User: The target is a bacterial GIY-YIG domain-containing protein.

Target sequence: MGVNVTISNLNCYCVPLVEADFKDIAAIYIILCVNSDKSWTVIDVGQSGELGERINNHDRIDCWKRKCLNNNIWVCIYPMPTLKYTKENRLKLESELRSKYHNLCGKR

Starting binder: SEEEEKEVAAAEKEMLALAKKLKKTGLTPDEQVVALQDLYEVLAAKSKDPDAVGIKYQPAAAMLFFKGYQ

Predicted structure:
Amino acid sequence: MGVNVTISNLNCYCVPLVEADFKDIAAIYIILCVNSDKSWTVIDVGQSGELGERINNHDRIDCWKRKCLNNNIWVCIYPMPTLKYTKENRLKLESELRSKYHNLCGKR
Amino acid sequence: SEEEEKEVAAAEKEMLALAKKLKKTGLTPDEQVVALQDLYEVLAAKSKDPDAVGIKYQPAAAMLFFKGYQ
Repeated sequence: MGVNVTISNLNCYCVPLVEADFKDIAAIYIILCVNSDKSWTVIDVGQSGELGERINNHDRIDCWKRKCLNNNIWVCIYPMPTLKYTKENRLKLESELRSKYHNLCGKR
Repeated sequence: SEEEEKEVAAAEKEMLALAKKLKKTGLTPDEQVVALQDLYEVLAAKSKDPDAVGIKYQPAAAMLFFKGYQ
């Protein structure tokens, strides 16, 4: 059960991390910390060709928990299926998104 | 408007029917997502209320995005 959220002009499908049991589709993922007033901050951006495996085994989960003390962590996805998008397309979009936000996980 | 509501309801029906059909195919998850996205884009583009179509897309997308959904 999820909701659409527009993030940096991308229409993303978002679910709580605890409900994030995705199939292995190719996508950009954006990790949000959601506040009680329903505002949110972006705490990580990544990409995967096998989204489900990536999210289930993510090496940055401890960083997400540190940046979201209320523990209300959501995973937003923007599917980029390989029939329509190359890995290079996905990597470029990931890079553009990461450049828009400060203090993301996965960098110093 | 009432006409926009009927259009959105028809779009919802089409997207749900396609998602259910796609789950029964031998297509890969990527292929299933492409097929549903293509229908969604057509329906949203011709709709007077594309945001409402996007809300109705969510359940169909969930059927294809999640393991074990339904």

Reply: All structures and binding outcomes here are predictions, with no measured affinities behind them.

User: The first design is E31T. Glu31, in the binder's second helix, rests against target Leu83. What happens?

Reply: The predicted effect is neutral, so the start remains the running best. Thr31 only grazes Leu83, suggesting that this contact matters little.

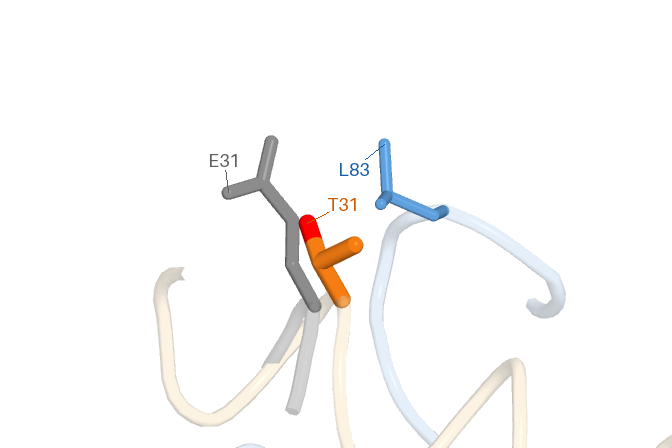
E31T beside target Leu83, with the old side chain gray, the new one orange and the target blue. Each close-up shows one of several predicted models, with close polar atoms joined by dashes; the description keeps to bonds found in a majority of the models.

User: What about L64D+F65N, in the third helix? Both original residues hydrogen-bond through their backbones to target Lys23, and Phe65 contacts target Tyr13, Ile25, Ile77 and Pro79.

Reply: The pair is computed to be unfavorable, and no reliable pose emerges. Polar side chains probably suit this hydrophobic patch poorly, though neither replacement is tested alone.

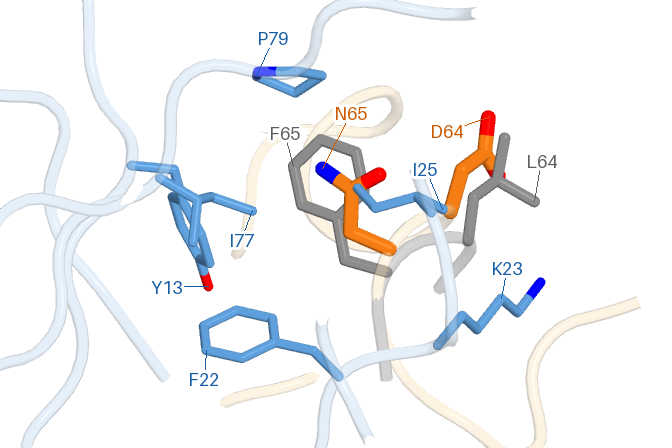
L64D+F65N with target Tyr13, Lys23, Ile25, Ile77 and Pro79.

User: And K67L? Lys67, in the binder's tail, pairs backbones with target Asp21 and lies along target Phe22 and Lys23.

Reply: The predicted effect is negative, with the binder's placement uncertain. Leucine could in principle keep the backbone bond, so the cause is unclear.

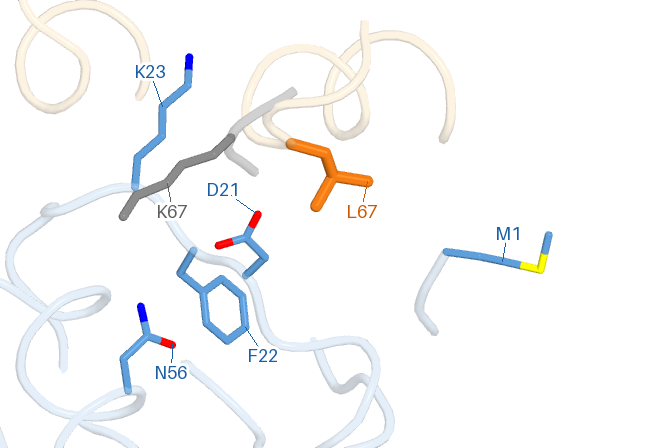
K67L overlaid on the earlier pose, near target Asp21, Phe22 and Lys23.

User: How does G54S+F65Y fare? Gly54's backbone bonds to target Asn4, and Phe65 covers the hydrophobic patch.

Reply: It is computed to be strongly favorable and becomes the running best. Ser54 hydrogen-bonds to target Asn11, while binder Ile55 picks up Asn4. Tyr65 keeps the target's Ile25, Ile77, Pro79 and Lys23 contacts, trading Tyr13 for Phe22. Adding a polar contact while retaining an aromatic ring may explain the gain, but the credit cannot be divided.

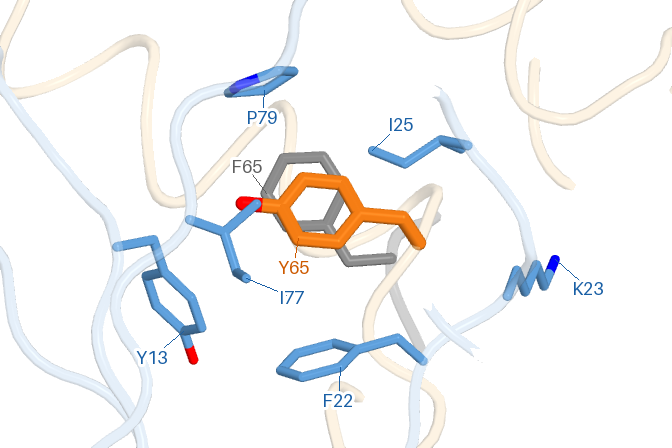
F65Y among target Tyr13, Phe22, Lys23, Ile25, Ile77 and Pro79.

User: What does F66N do? Phe66 sits against target Tyr13, Val15 and Phe22.

Reply: It has a large negative predicted effect. Asn66 hydrogen-bonds to Tyr13 but gives up the ring's packing. A polar bond is probably poor compensation for uncovering this nonpolar surface.

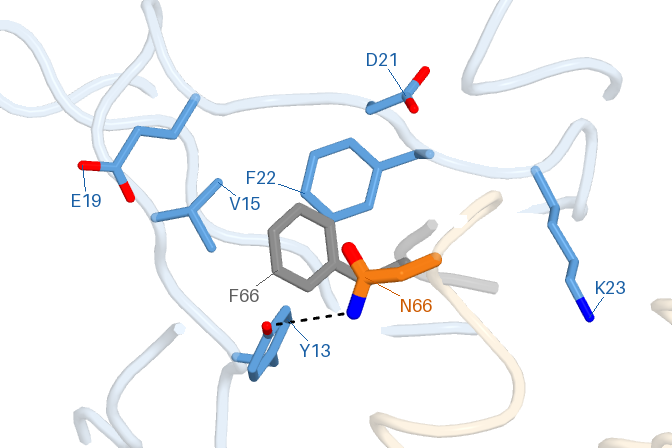
F66N with target Tyr13, Val15 and Phe22.

User: Next is A19V+V34A+Q37M+P59E. Ala19, in the first helix, has no lasting target contact. Val34 touches target Pro81, Leu83 and Lys84, Gln37 touches Pro81 and Lys84, and Pro59 touches target Asn4 and Tyr13.

Reply: This set is computed to be favorable, and all of it enters the running best. Ala34 keeps valine's partners, Met37 additionally reaches target Pro79, and Val19 and Glu59 hold no persistent contact. Methionine may suit the proline surface, and removing Pro59 may steady the third helix, but neither effect is isolated.

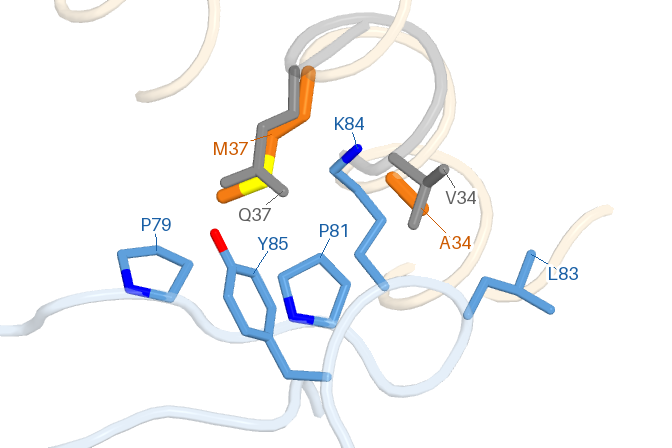
V34A+Q37M against target Pro79, Pro81, Leu83 and Lys84.

User: What about V33L+M37R+E41W+S54V? Val33 touches target Pro81, Met37 spans target Pro79, Pro81 and Lys84, Glu41 forms a salt bridge with Lys84, and Ser54 now only brushes target Asn11.

Reply: The predicted effect is strongly negative, leaving no dependable pose. Removing an acid and adding arginine near Lys84 could spoil the charge match, although the other replacements may contribute.

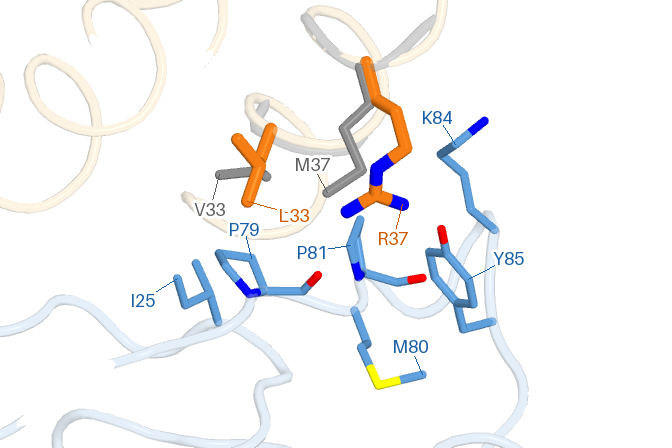
V33L+M37R overlaid on the earlier pose, near target Pro79, Pro81 and Lys84.

User: And A34E, where alanine meets target Pro81, Leu83 and Lys84?

Reply: That is computed to be unfavorable. Glu34 keeps those neighbors without forming a salt bridge to Lys84, and binder Glu31 loses Leu83. The spot probably prefers something small and nonpolar, like alanine or valine.

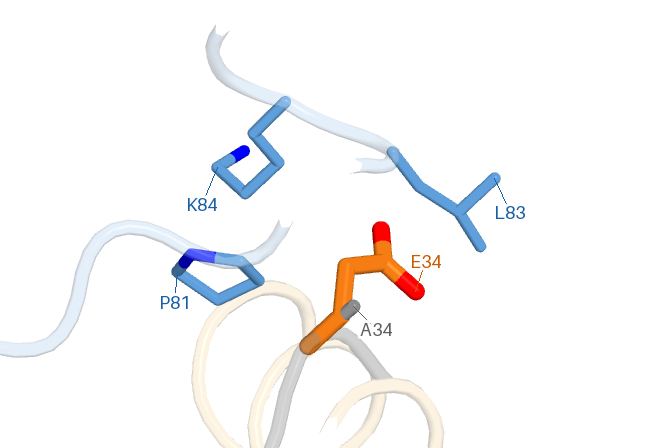
A34E beside target Pro81, Leu83 and Lys84.

User: How about Q58D? Gln58, in the third helix, leans on target Asn4.

Reply: The predicted effect is sharply negative. Asp58 keeps that contact and even adds a hydrogen bond to Asn4, so the contacts do not explain it. Partly burying a charge is one possible cost.

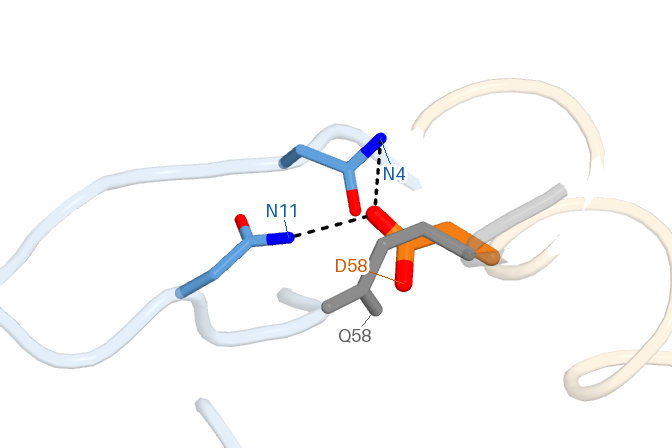
Q58D near target Asn4 and Asn11.

User: What happens with D51N? Asp51, in the same helix, has no consistent target partner.

Reply: Computed to be favorable, it joins the running best. Asn51 hydrogen-bonds to target Asn11, probably helped by an amide's ability to both donate and accept. Elsewhere, binder Val33 reaches target Pro79 and binder Met37 reaches target Tyr85.

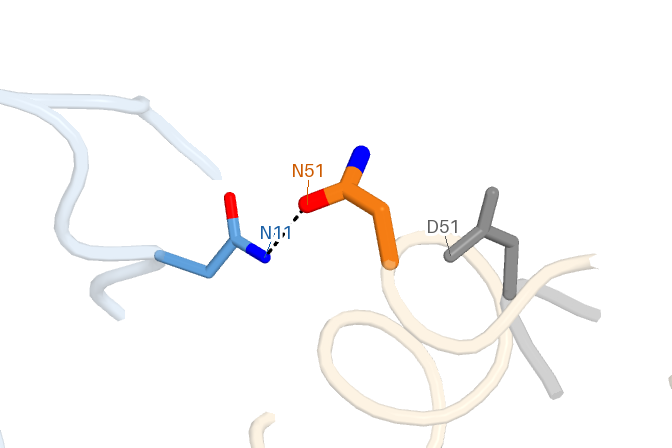
D51N beside target Asn11.

User: Consider P29N+D30L+Q58S+F66V. On the target, Pro29 touches Lys23, Asp30 hydrogen-bonds to Ala26 and Thr82, Gln58 now bonds to Asn11's backbone, and Phe66 covers Tyr13, Val15, Glu19 and Phe22.

Reply: Together they are computed to be strongly unfavorable. Asn29 keeps Lys23 and Ser58 bonds to target Asn4 and Tyr13 instead, but Leu30 loses aspartate's hydrogen bonds and Val66 misses Val15 and Glu19. Either loss could plausibly contribute.

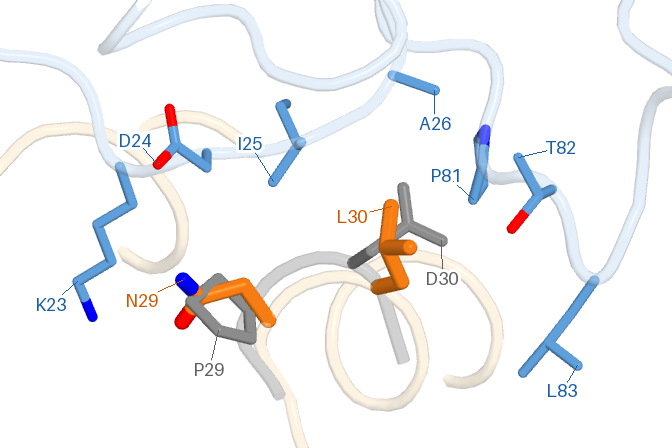
P29N+D30L with target Lys23, Ile25, Ala26, Pro81 and Thr82.

User: And V33I+E41Q+Q58A+L64Y? On the target, Val33 contacts Pro79 and Pro81, Glu41 pairs with Lys84, Gln58 holds Asn11, and Leu64 skims Lys23.

Reply: The predicted effect is large and negative. Ile33 adds target Ile25 and Tyr64's backbone bonds to Lys23, but Gln41 loses the salt bridge and Ala58 the hydrogen bond. Those polar losses may outweigh the gains.

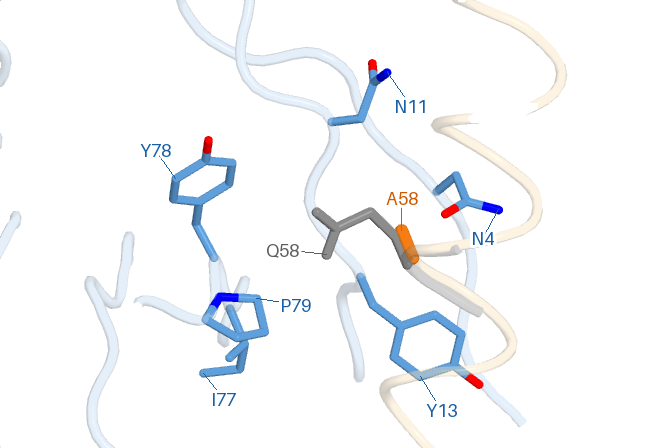
Q58A near target Asn4, Asn11 and Tyr13.

User: What of K67H? Besides its backbone bond and packing, Lys67 now has a salt bridge with target Asp21.

Reply: It is computed to be neutral and is not carried forward. His67 retains the backbone bond and the packing on target Asp21, Phe22 and Lys23, so the salt bridge appears dispensable.

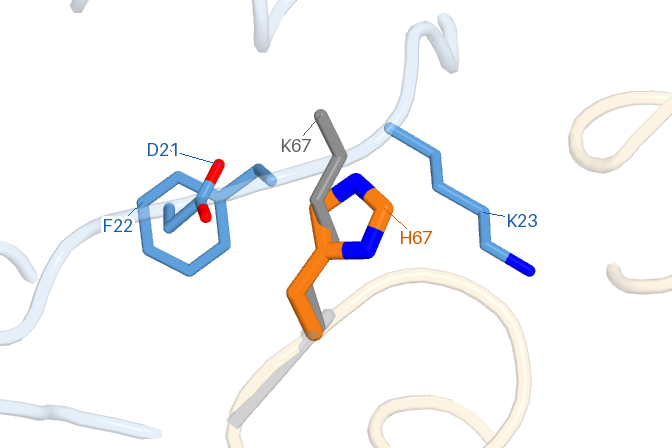
K67H with target Asp21, Phe22 and Lys23.

User: And E31I+K67I, changing the residues that meet target Leu83 and Asp21?

Reply: With a neutral predicted effect, the running best stands. Ile31 contacts Leu83, and Ile67 keeps everything except the salt bridge. Since isoleucine is tolerated here, hydrophobicity alone does not explain leucine's result in the starting binder.

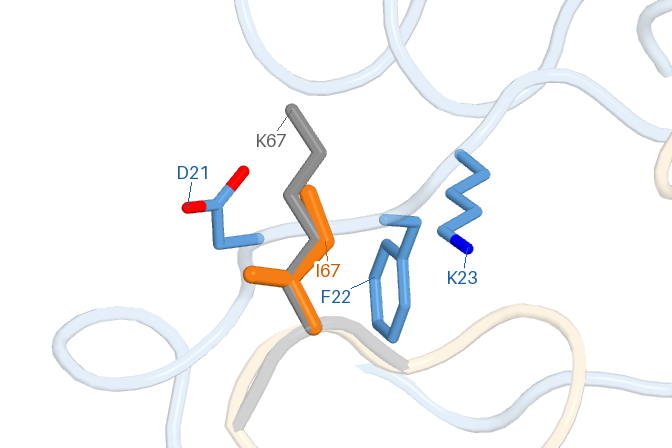
K67I with target Asp21, Phe22 and Lys23.

User: How does N51T+Y57D+Q58V+A62V do? Asn51 and Gln58 bond to target Asn11, Tyr57 grazes target Pro79, and Ala62 touches target Tyr13.

Reply: It is computed to be very unfavorable, with no trustworthy placement. Losing both amides that hold Asn11 is a plausible cause, and the added beta-branched residues may weaken the helix.

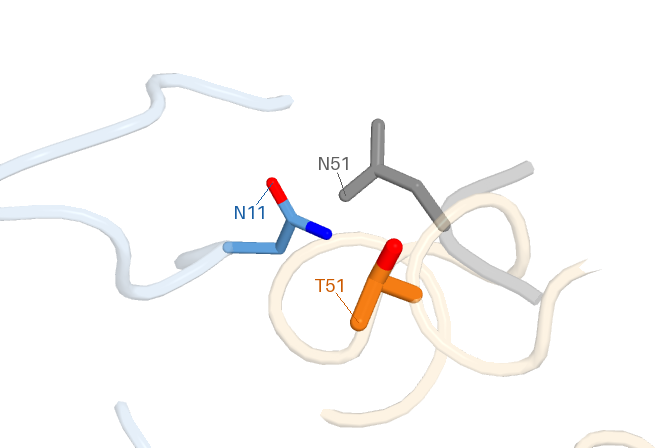
N51T overlaid on the earlier pose, beside target Asn11.

User: What about V33T+Y69F? Val33 meets target Pro79 and Pro81, and Tyr69, in the tail, meets target Met1 and Tyr13.

Reply: The predicted effect is negligible, and neither is kept. Both new residues preserve those contacts, suggesting that shape matters more here than a hydroxyl group.

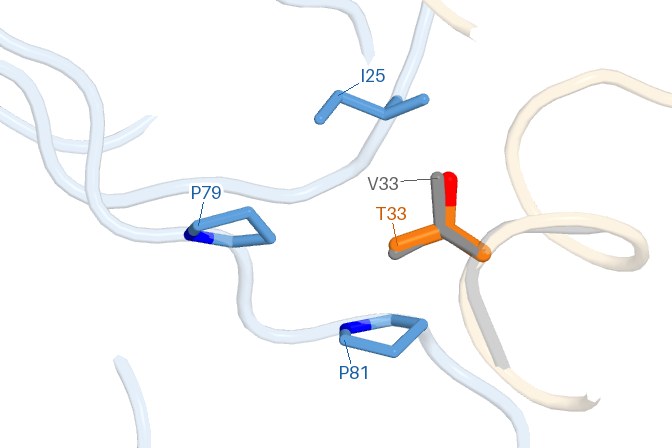
V33T near target Ile25, Pro79 and Pro81.

User: And V33F+A34D? Val33 sits on those prolines, and Ala34 on target Pro81, Leu83 and Lys84.

Reply: This pair is computed to be strongly unfavorable, and its pose is unresolved. Phenylalanine may crowd the prolines, while aspartate may share glutamate's difficulty at binder position 34.

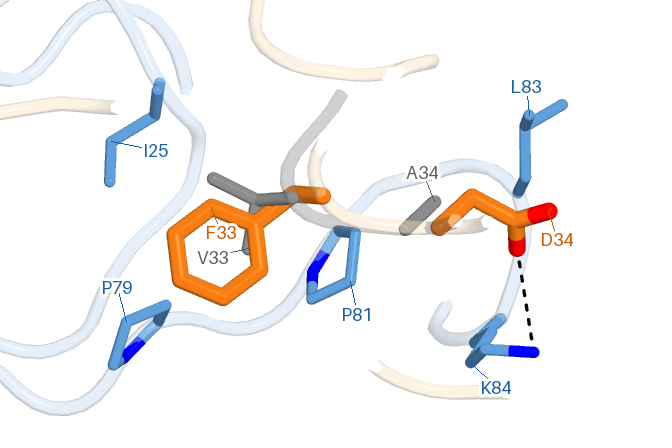
V33F+A34D overlaid on the earlier pose, near target Pro79, Pro81, Leu83 and Lys84.

User: What follows from M37I+D38A+I55V+E59N? On the target, Met37 touches Pro81, Lys84 and Tyr85, Asp38 forms a salt bridge with Lys84, Ile55 contacts Asn4 and Asn11, and Glu59 brushes Tyr13.

Reply: A large negative effect is predicted. Ile37 misses Tyr85, Ala38 and Val55 lose steady contact, and Asn59 only skims Asn4. Shorter side chains probably loosen both contacting helices, though no single replacement can be blamed.

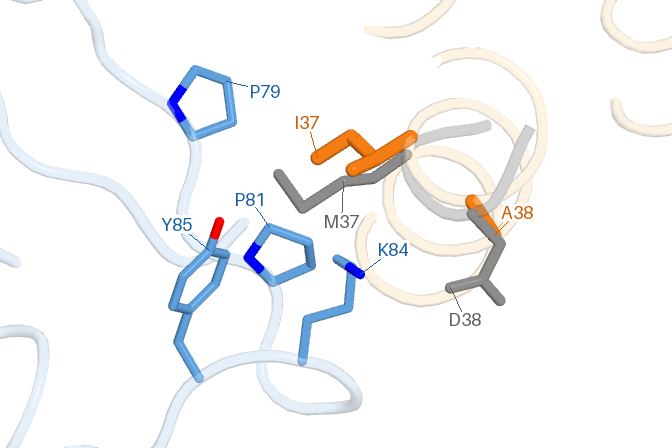
M37I+D38A with target Pro81, Lys84 and Tyr85.

User: And M37L alone, at that contact with target Pro81, Lys84 and Tyr85?

Reply: It is computed to be strongly unfavorable. Leu37 keeps Pro81 and Lys84 but loses Tyr85, and binder Asn51 and Ser54 lose their bonds to target Asn11. A branched side chain may fit less well than flexible methionine, shifting the whole binder.

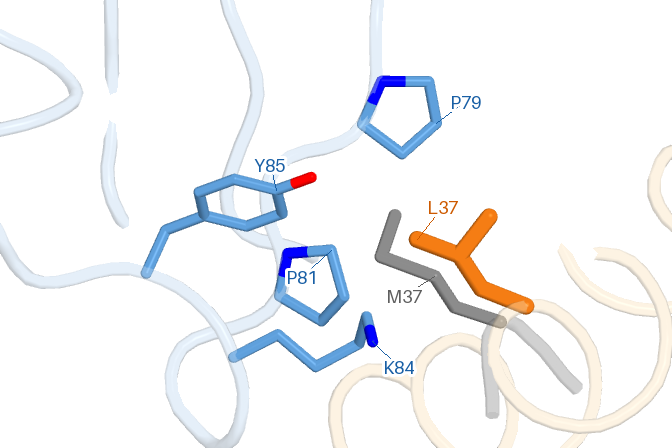
M37L with target Pro79, Pro81, Lys84 and Tyr85.

User: Which design is best overall?

Reply: The one carrying A19V+V34A+Q37M+D51N+G54S+P59E+F65Y. It is computed to be far more favorable than the start, with a confidently modelled interface.

Final binder: SEEEEKEVAAAEKEMLALVKKLKKTGLTPDEQVAALMDLYEVLAAKSKDPNAVSIKYQEAAAMLYFKGYQ

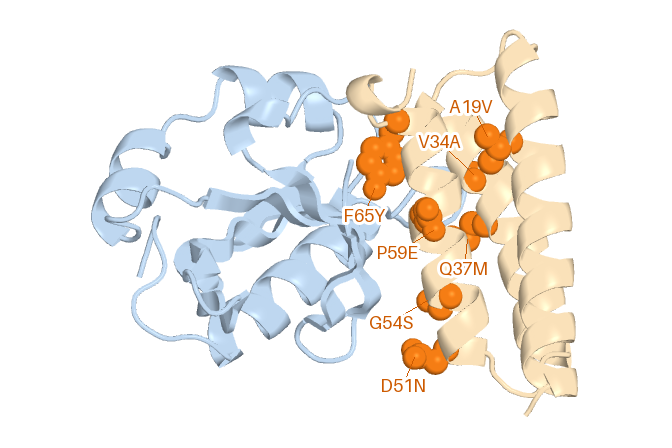
The final complex, with the target pale blue, the binder pale orange and side chains that differ from the start as orange spheres.

User: What does this target want from a binder?

Reply: The predictions favor aromatic rings at binder positions 65 and 66, covering target Tyr13, Val15, Phe22, Ile25 and Ile77, with backbone bonds from positions 65 and 67 to target Lys23 and Asp21. Around target Pro81, they favor compact residues at binder positions 33 and 34 and methionine at 37. Target Asn11 is best met by the neutral polar side chains of binder Asn51, Ser54 and Gln58.

The best design also keeps binder Asp30 bonded to target Ala26 and Thr82, and binder Asp38 and Glu41 paired with target Lys84, although these are only ever changed in combinations. Binder positions 31 and 69 look more forgiving, as does 67, apart from leucine.

The predictions argue against acids at binder positions 34 and 58, leucine at 37, and trading the rings at 65 and 66 for small polar side chains.